# Mutating a nanobody against a DUF3223 domain

A surface that mixes leucines with acidic side chains and backbone polar groups poses a chemical problem: covering the hydrocarbon displaces water that the polar groups need. A nanobody faced such a site on a DUF3223 domain-containing protein from Micrococcales. All structures and outcomes here were predicted from models of the interface, not measured.

Target sequence: MSITINDESFPSQKAARARAGEILHRHPLMEPITGPDLDFVLALFLQHPRAHQKAGTGLRHFVVGNSLHGPVLNFFVVRTDGTYDDFSIKQCVAAAACNTDTKELR

Starting nanobody: QVQLVESGGGLVQPGGSLRLSCAASRSLSDFYRVGWYRQAPGKERESVASHWSGDETTYADSVKGRFTISRDNAKNTVYLQMNSLKPEDTAVYYCTTVDQVLLGRSWGQGTQVTVSS

Computed backbone of the complex, before any changes:
Amino acid sequence: MSITINDESFPSQKAARARAGEILHRHPLMEPITGPDLDFVLALFLQHPRAHQKAGTGLRHFVVGNSLHGPVLNFFVVRTDGTYDDFSIKQCVAAAACNTDTKELR
Amino acid sequence: QVQLVESGGGLVQPGGSLRLSCAASRSLSDFYRVGWYRQAPGKERESVASHWSGDETTYADSVKGRFTISRDNAKNTVYLQMNSLKPEDTAVYYCTTVDQVLLGRSWGQGTQVTVSS
Repeated sequence: MSITINDESFPSQKAARARAGEILHRHPLMEPITGPDLDFVLALFLQHPRAHQKAGTGLRHFVVGNSLHGPVLNFFVVRTDGTYDDFSIKQCVAAAACNTDTKELR
Repeated sequence: QVQLVESGGGLVQPGGSLRLSCAASRSLSDFYRVGWYRQAPGKERESVASHWSGDETTYADSVKGRFTISRDNAKNTVYLQMNSLKPEDTAVYYCTTVDQVLLGRSWGQGTQVTVSS
């Protein structure tokens, strides 16, 4: 029942999404995420079903930005070649819930 | 696959210092993050210090000003200099990496640090 992201346990997907949402709202837009939140954002990203595709040429940093389809905040991975892609918190959390014995735990 | 071997742990008095080492089997330039986590008995594992590929470093608030992460790329080795040690720093310390492209996460076996008189 519990979900683990960055070695932190959550009782539900809603709780995990809320934790990620707090991070979304405390970082300046389009600036590299730094500090302790970066550990969480990286761990969240690594849960995404298409993390390898989204990482592309390699991880450079992460930012918070506006969604392409509305005024909603989202995380973005920025690649070493300067290109970027967004990634869904909901998909990351759902994947983490299905993979409680993931490499994040080991 | 990355092999990570920690060393340098031990028993030290409060106020003392230790230097942890983590030898990697591959070039450190392959990694987006190289860092240290720790786990005390009965607690969740927590991030202590990380060195990111852009040369940024990050620290847990509880260790800022006391711990310093550094690396020697020629030796594929990451260090954690721990000064002004406190009993609450007692834990198993783990070296960990995230590959910049392959995204694989690796962990060492851990080294025990005990701060006690």

Numbering is sequential along each chain. Mutations always refer to the binder, and each design was made from, and compared with, the running best.

## 1. R33Y + T57K + Q100S + L102T

Binder R33 (CDR1) formed a salt bridge with target D39 and lay against L42. Q100 (CDR3) packed against target G58 and L59, hydrogen-bonding to the L59 backbone through both main chain and side chain. Binder T57 and L102 contributed little contact. Predicted affinity fell sharply. Y33 retained only the packing, and S100 only the main-chain bond. Serine was probably too short to replace glutamine, although its effect was not isolated.

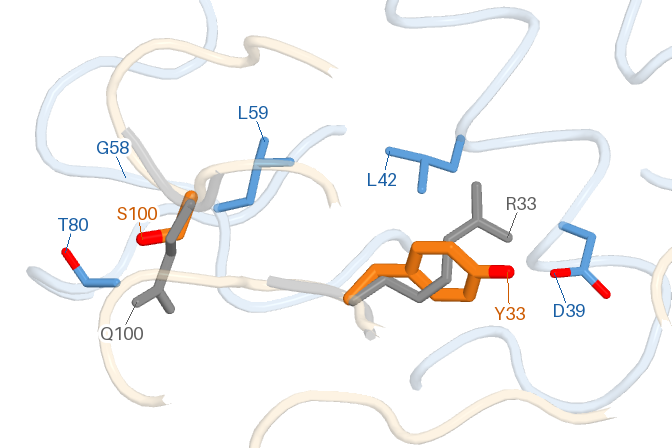
Q100S and R33Y near target D39, L42 and L59, with old side chains gray, new ones orange and target residues blue. The close-ups each come from a single predicted structure, whose polar contacts are dashed; some don't hold up in repeat predictions, and the text doesn't count them.

## 2. Y32I + R33Q + S50L + V101F

Binder Y32 (CDR1) covered target L42, L59 and F62, beside the R33 salt bridge. S50 grazed target D39, and V101 skirted the target's G56–G58 loop. The modelled interface deteriorated severely, leaving no reliable pose. Losing the ring and placing leucine near a carboxylate were both plausible causes.

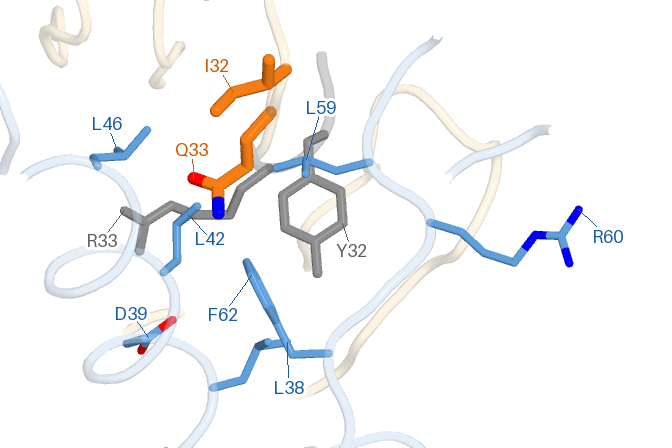
Y32I and R33Q beside target D39, L42, L59 and F62.

## 3. Y32F + T58N

Binder Y32 occupied the hydrophobic patch, and T58 (CDR2) rested on target G35. Predicted affinity rose, making this the running best. F32 kept the earlier packing and also reached target R60 and H61, while binder N58 and E56 hydrogen-bonded to the G35 backbone. Shedding a hydroxyl may have eased burial of the ring, and the amide may have suited the loop, but the credit could not be divided.

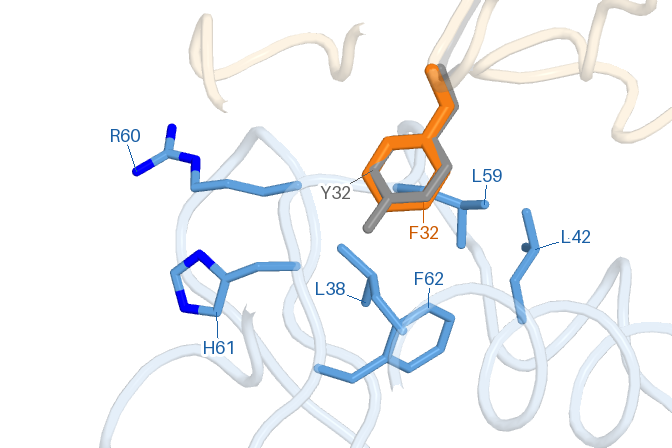
Y32F among target L42, L59, R60, H61 and F62.

## 4. R33F + V98S + L103G + R105Y

In CDR3, V98 touched target L42, and L103 nestled among target L46, A51, H52, A55 and L59. Binder R33 paired with D39, whereas R105 was peripheral. The modelled interface deteriorated greatly, and no pose could be trusted. Glycine and serine presumably removed much of the hydrocarbon that CDR3 had buried.

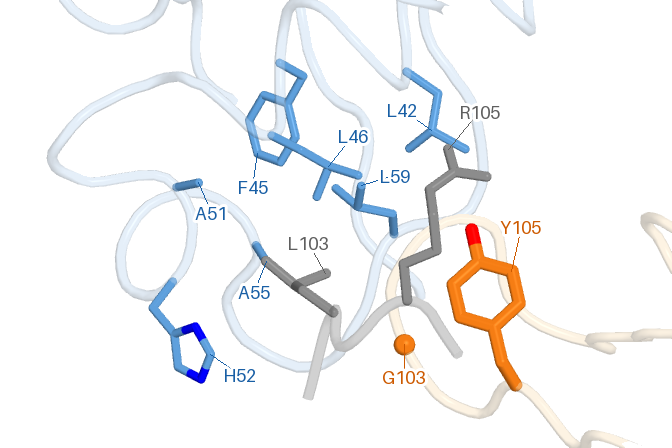
L103G and R105Y near target L42, L46, A51, A55 and L59.

## 5. S50R + E56V + N58G + L102Y

Binder E56 and N58 bonded to the target G35 backbone, S50 lay near D39, and the L102 backbone bonded to target H52. A steep fall in predicted affinity followed. R50 gained a salt bridge to D39 and Y102 kept the backbone bond, but both bonds to G35 disappeared, as did the salt bridge from binder R45 to target D7. The new ion pair apparently could not offset these losses.

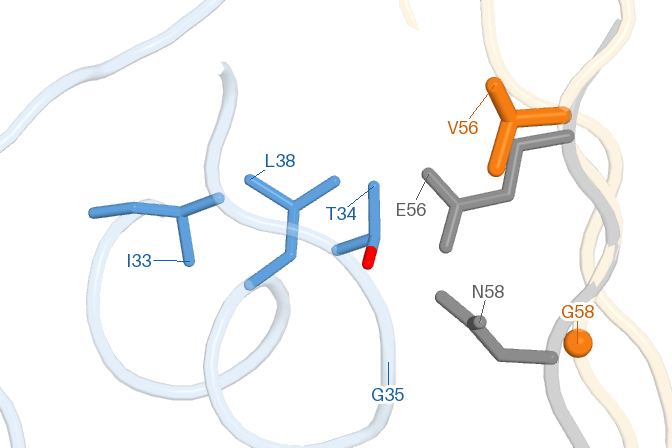
E56V and N58G beside target T34, G35 and L38.

## 6. F32Y + W52H + V98F + L103T

Binder W52 (CDR2) spanned target L38, D39 and L42, while F32, V98 and L103 covered the adjoining hydrophobic surface. Predicted affinity fell heavily, with no dependable pose. Tyrosine at 32 had been accommodated initially, so suspicion rested more on the smaller, more polar residues at 52 and 103, or on crowding at 98.

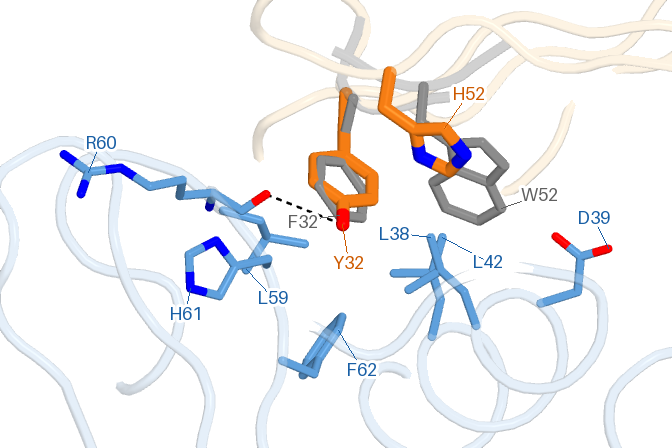
F32Y and W52H near target L38, D39, L42 and F62.

## 7. L103F + R105M

Binder L103 sat between the target's helices and L59, while R105 only brushed L42 and L46. The modelled interface deteriorated drastically, and the binder could not be placed reliably. Since R105 had made so little contact, the likelier explanation was that a rigid ring fitted the leucine's recess poorly.

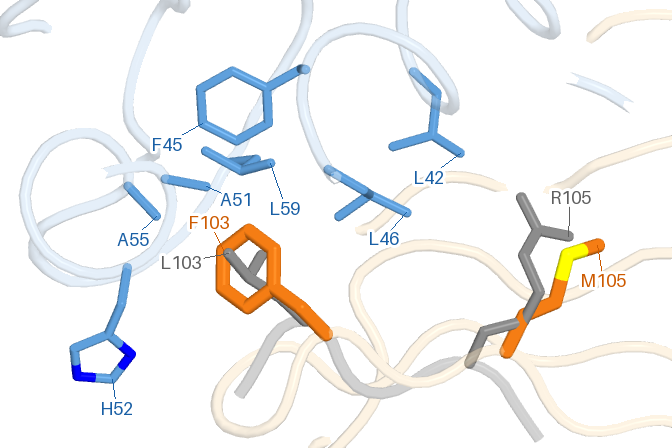
L103F and R105M near target L46, A51, A55 and L59.

## 8. W52Y + G54T + E56T + L102T

Binder W52 lay across target L38, D39 and L42, and E56 contacted T34 and G35. G54 had no steady partner, and the L102 backbone bonded to target H52. The modelled interface improved, and all four mutations entered the running best.

Y52 kept the leucine packing and hydrogen-bonded to target D39, as binder S50 and N58 now did too. T56 settled against target L38, while T54 and T102 made only glancing contact. Binder Y37 bonded to target D7, although R45 lost its salt bridge there. Surrounding D39 with neutral donors while keeping the leucines covered plausibly explained the gain.

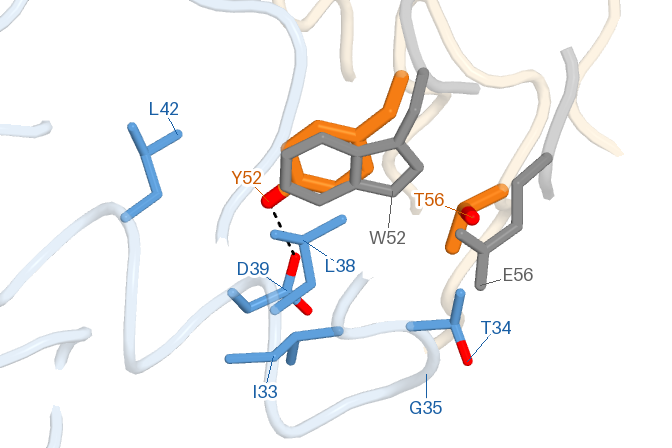
W52Y and E56T beside target G35, L38, D39 and L42.

## 9. F32W + N58H

Binder F32 packed against target L42, L59 and F62, and N58 linked the G35 backbone with D39. Predicted affinity fell a long way, and no credible pose emerged. The indole may have been too large, or histidine unable to reproduce the amide's bonding geometry.

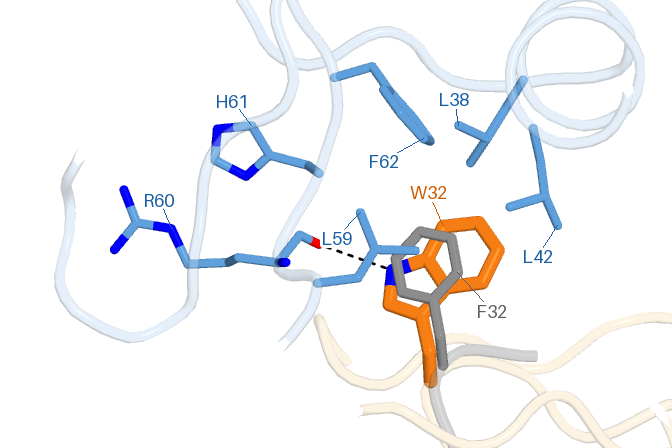
F32W among target L42, L59 and F62.

## 10. R33N + S53D + T56Y + R105Y

Binder R33 engaged target D39 and L42, and T56 touched L38. S53 grazed target R60, and R105 the target's C-terminus. The modelled interface deteriorated markedly. N33 scarcely reached L42, D53 found no partner, Y56 moved to target T34, and Y105 met target L105. Binder Y52 also left L42, and the S50 and Y37 hydrogen bonds vanished. Uncovering the leucines probably outweighed the new peripheral contacts.

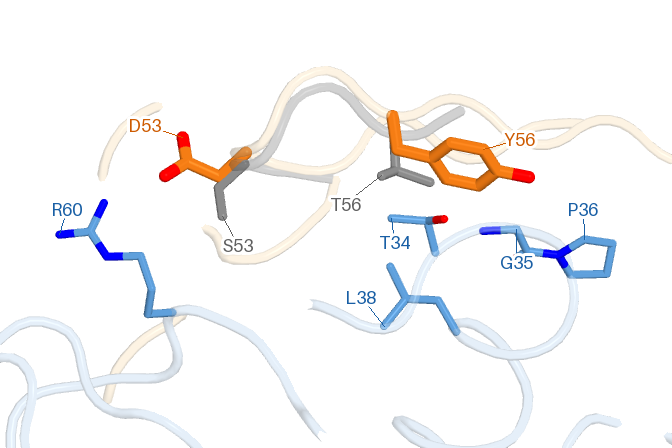
T56Y and S53D near target T34, L38 and R60.

## 11. R33K + Y52L + Q100D + V101E

Binder R33 and Y52 both engaged target D39 and L42. Q100 held the L59 backbone and touched target G58 and T80, with V101 loosely alongside. Predicted affinity fell steeply, and the pose became uncertain. Leucine could not donate a side-chain bond to D39, and the new carboxylates may have been costly to desolvate.

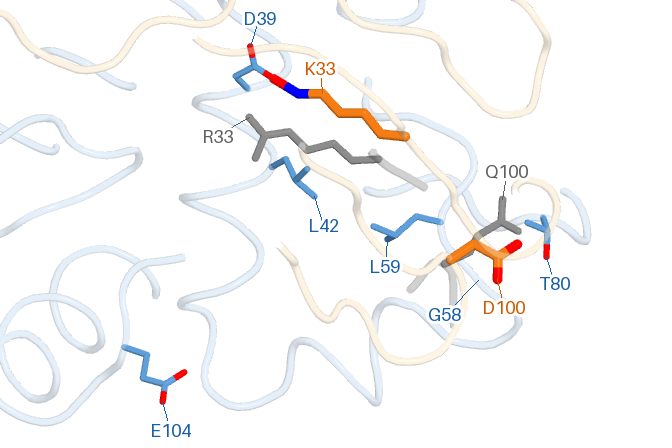
Q100D and R33K near target D39, L42, L59 and T80.

## 12. F32W + Y52L + N58T + R105H

Binder F32 covered the hydrophobic patch, Y52 and N58 bonded to target D39, and R105 lay at the margin. The modelled interface deteriorated badly, yielding no trustworthy pose. Enlarging the ring at 32 while disturbing the donors around D39 offered a likely, though unresolved, explanation.

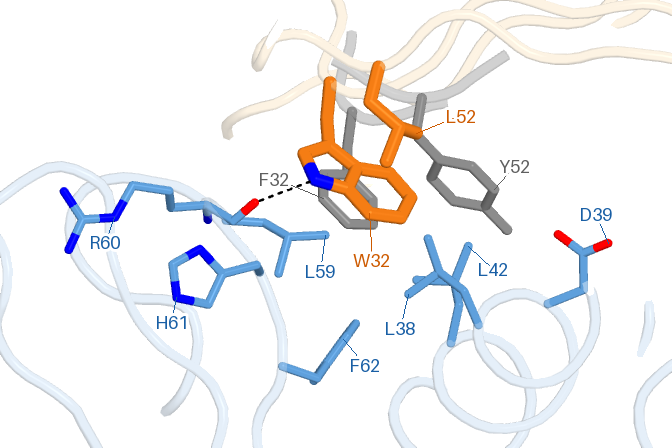
F32W and Y52L near target L38, D39, L42 and F62.

## 13. Y52S + T56V

Both binder residues packed against target L38, and Y52 also engaged L42 and D39. The fall in predicted affinity was large. S52 made no steady contact, and V56 shifted to target T34. Binder R33 left L42, and S50 and Y37 lost their hydrogen bonds. Without the ring's reach, a hydroxyl seemed insufficient to support this region.

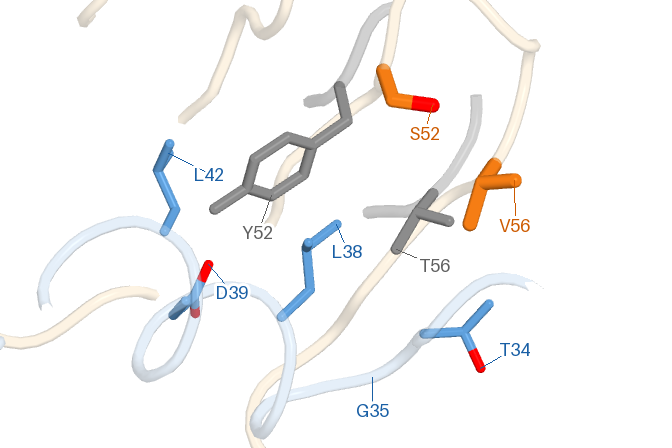
Y52S and T56V beside target T34, L38, D39 and L42.

## 14. R33K + N58E + Q100Y + V101Y

Binder R33 and N58 flanked target D39, while Q100 bonded to L59 and V101 skimmed the preceding loop. Predicted affinity fell greatly, without a convincing pose. Glutamate may have been repelled by D39, and the adjacent tyrosines may have crowded the loop.

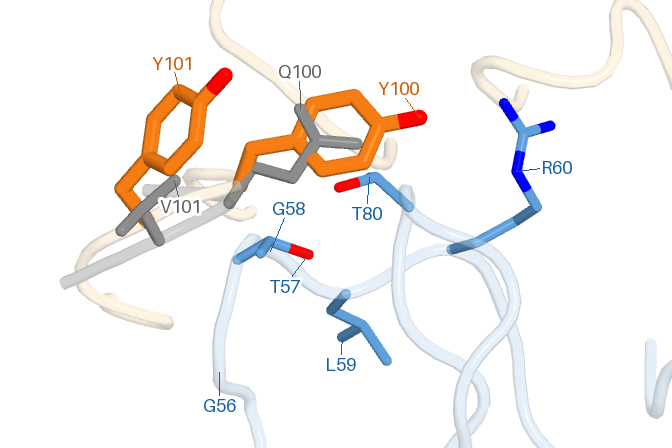
Q100Y and V101Y beside target G56, T57, G58 and L59.

## 15. F32L + N58D

Binder F32 bridged target L42, L59 and F62, and N58 bonded to G35 and D39. The modelled interface deteriorated substantially as the pose shifted. L32 reached only L59, and D58 kept only the G35 bond. Binder Y52 gained contacts with target T34 and G35, and Y37 switched from D7 to D39. Reduced hydrophobic coverage and repulsion between aspartates could each have driven the movement.

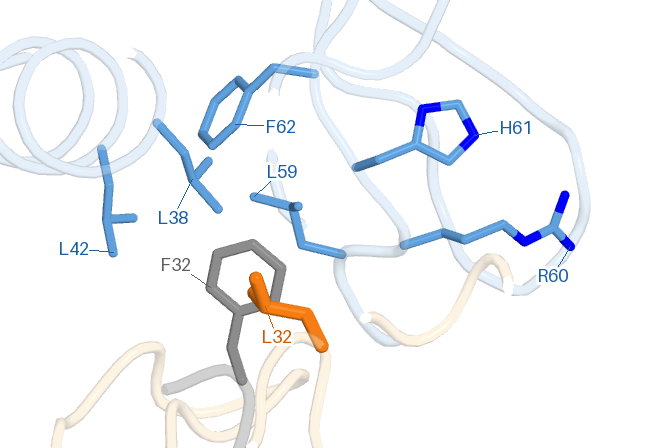
F32L among target L42, L59 and F62.

## 16. F32W + R33T + S53H + T102G

Binder F32 and R33 shared target L42, with R33 also pairing with D39. S53 and T102 lightly touched target R60 and H52, respectively. Predicted affinity fell sharply, and no reliable pose was found. Tryptophan at 32 again accompanied a lost pose, suggesting excess bulk, although it was never tested alone.

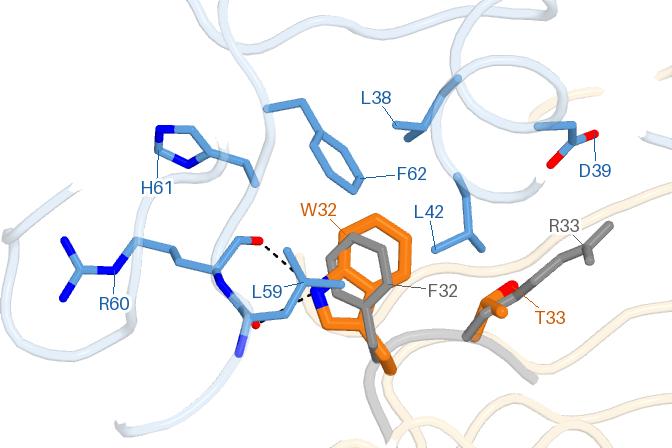
F32W and R33T near target D39, L42, L59 and F62.

## 17. R33Y + V34M

Binder R33 contacted target D39 and L42, whereas V34 had no steady partner. Predicted affinity was essentially unchanged, and the running best was retained. Y33 kept the L42 packing without the salt bridge, and M34 made no steady contact. Binder V98 gained target L46, while Y37 lost D7. The salt bridge thus appeared dispensable here, perhaps because other donors satisfied D39.

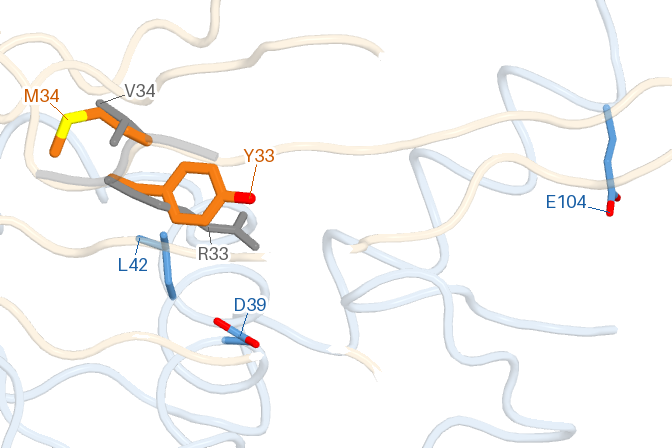
R33Y and V34M near target D39 and L42.

## The final design and what the target favors

Design 8 was the best overall, carrying Y32F + W52Y + G54T + E56T + T58N + L102T. Its modelled interface was confident and greatly improved over the start.

Final nanobody: QVQLVESGGGLVQPGGSLRLSCAASRSLSDFFRVGWYRQAPGKERESVASHYSTDTTNYADSVKGRFTISRDNAKNTVYLQMNSLKPEDTAVYYCTTVDQVTLGRSWGQGTQVTVSS

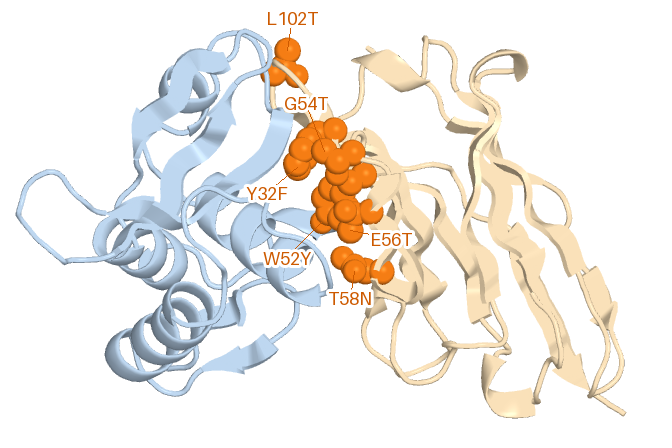
The final complex, with the target pale blue, the binder pale orange and side chains that differ from the start as orange spheres.

Because mutations came in groups, preferences at single positions remained inferences. The predictions favored closely fitted hydrophobic cover: phenylalanine at binder position 32 over target L42, L59 and F62, and leucine at 103 among F45, L46, A51, A55 and L59. At 33, arginine or tyrosine could cover L42.

Around target D39, they favored neutral donors: binder S50, N58, which also held the G35 backbone, and Y52, whose ring joined T56 over target L38. Binder Q100 secured the target L59 backbone, while framework Y37 and W107 met target D7 and L105.

The predictions argued against tryptophan or aliphatic residues at binder position 32, loss of the large aromatic at 52, acidic residues at 58, and the tested replacements of Q100 and L103.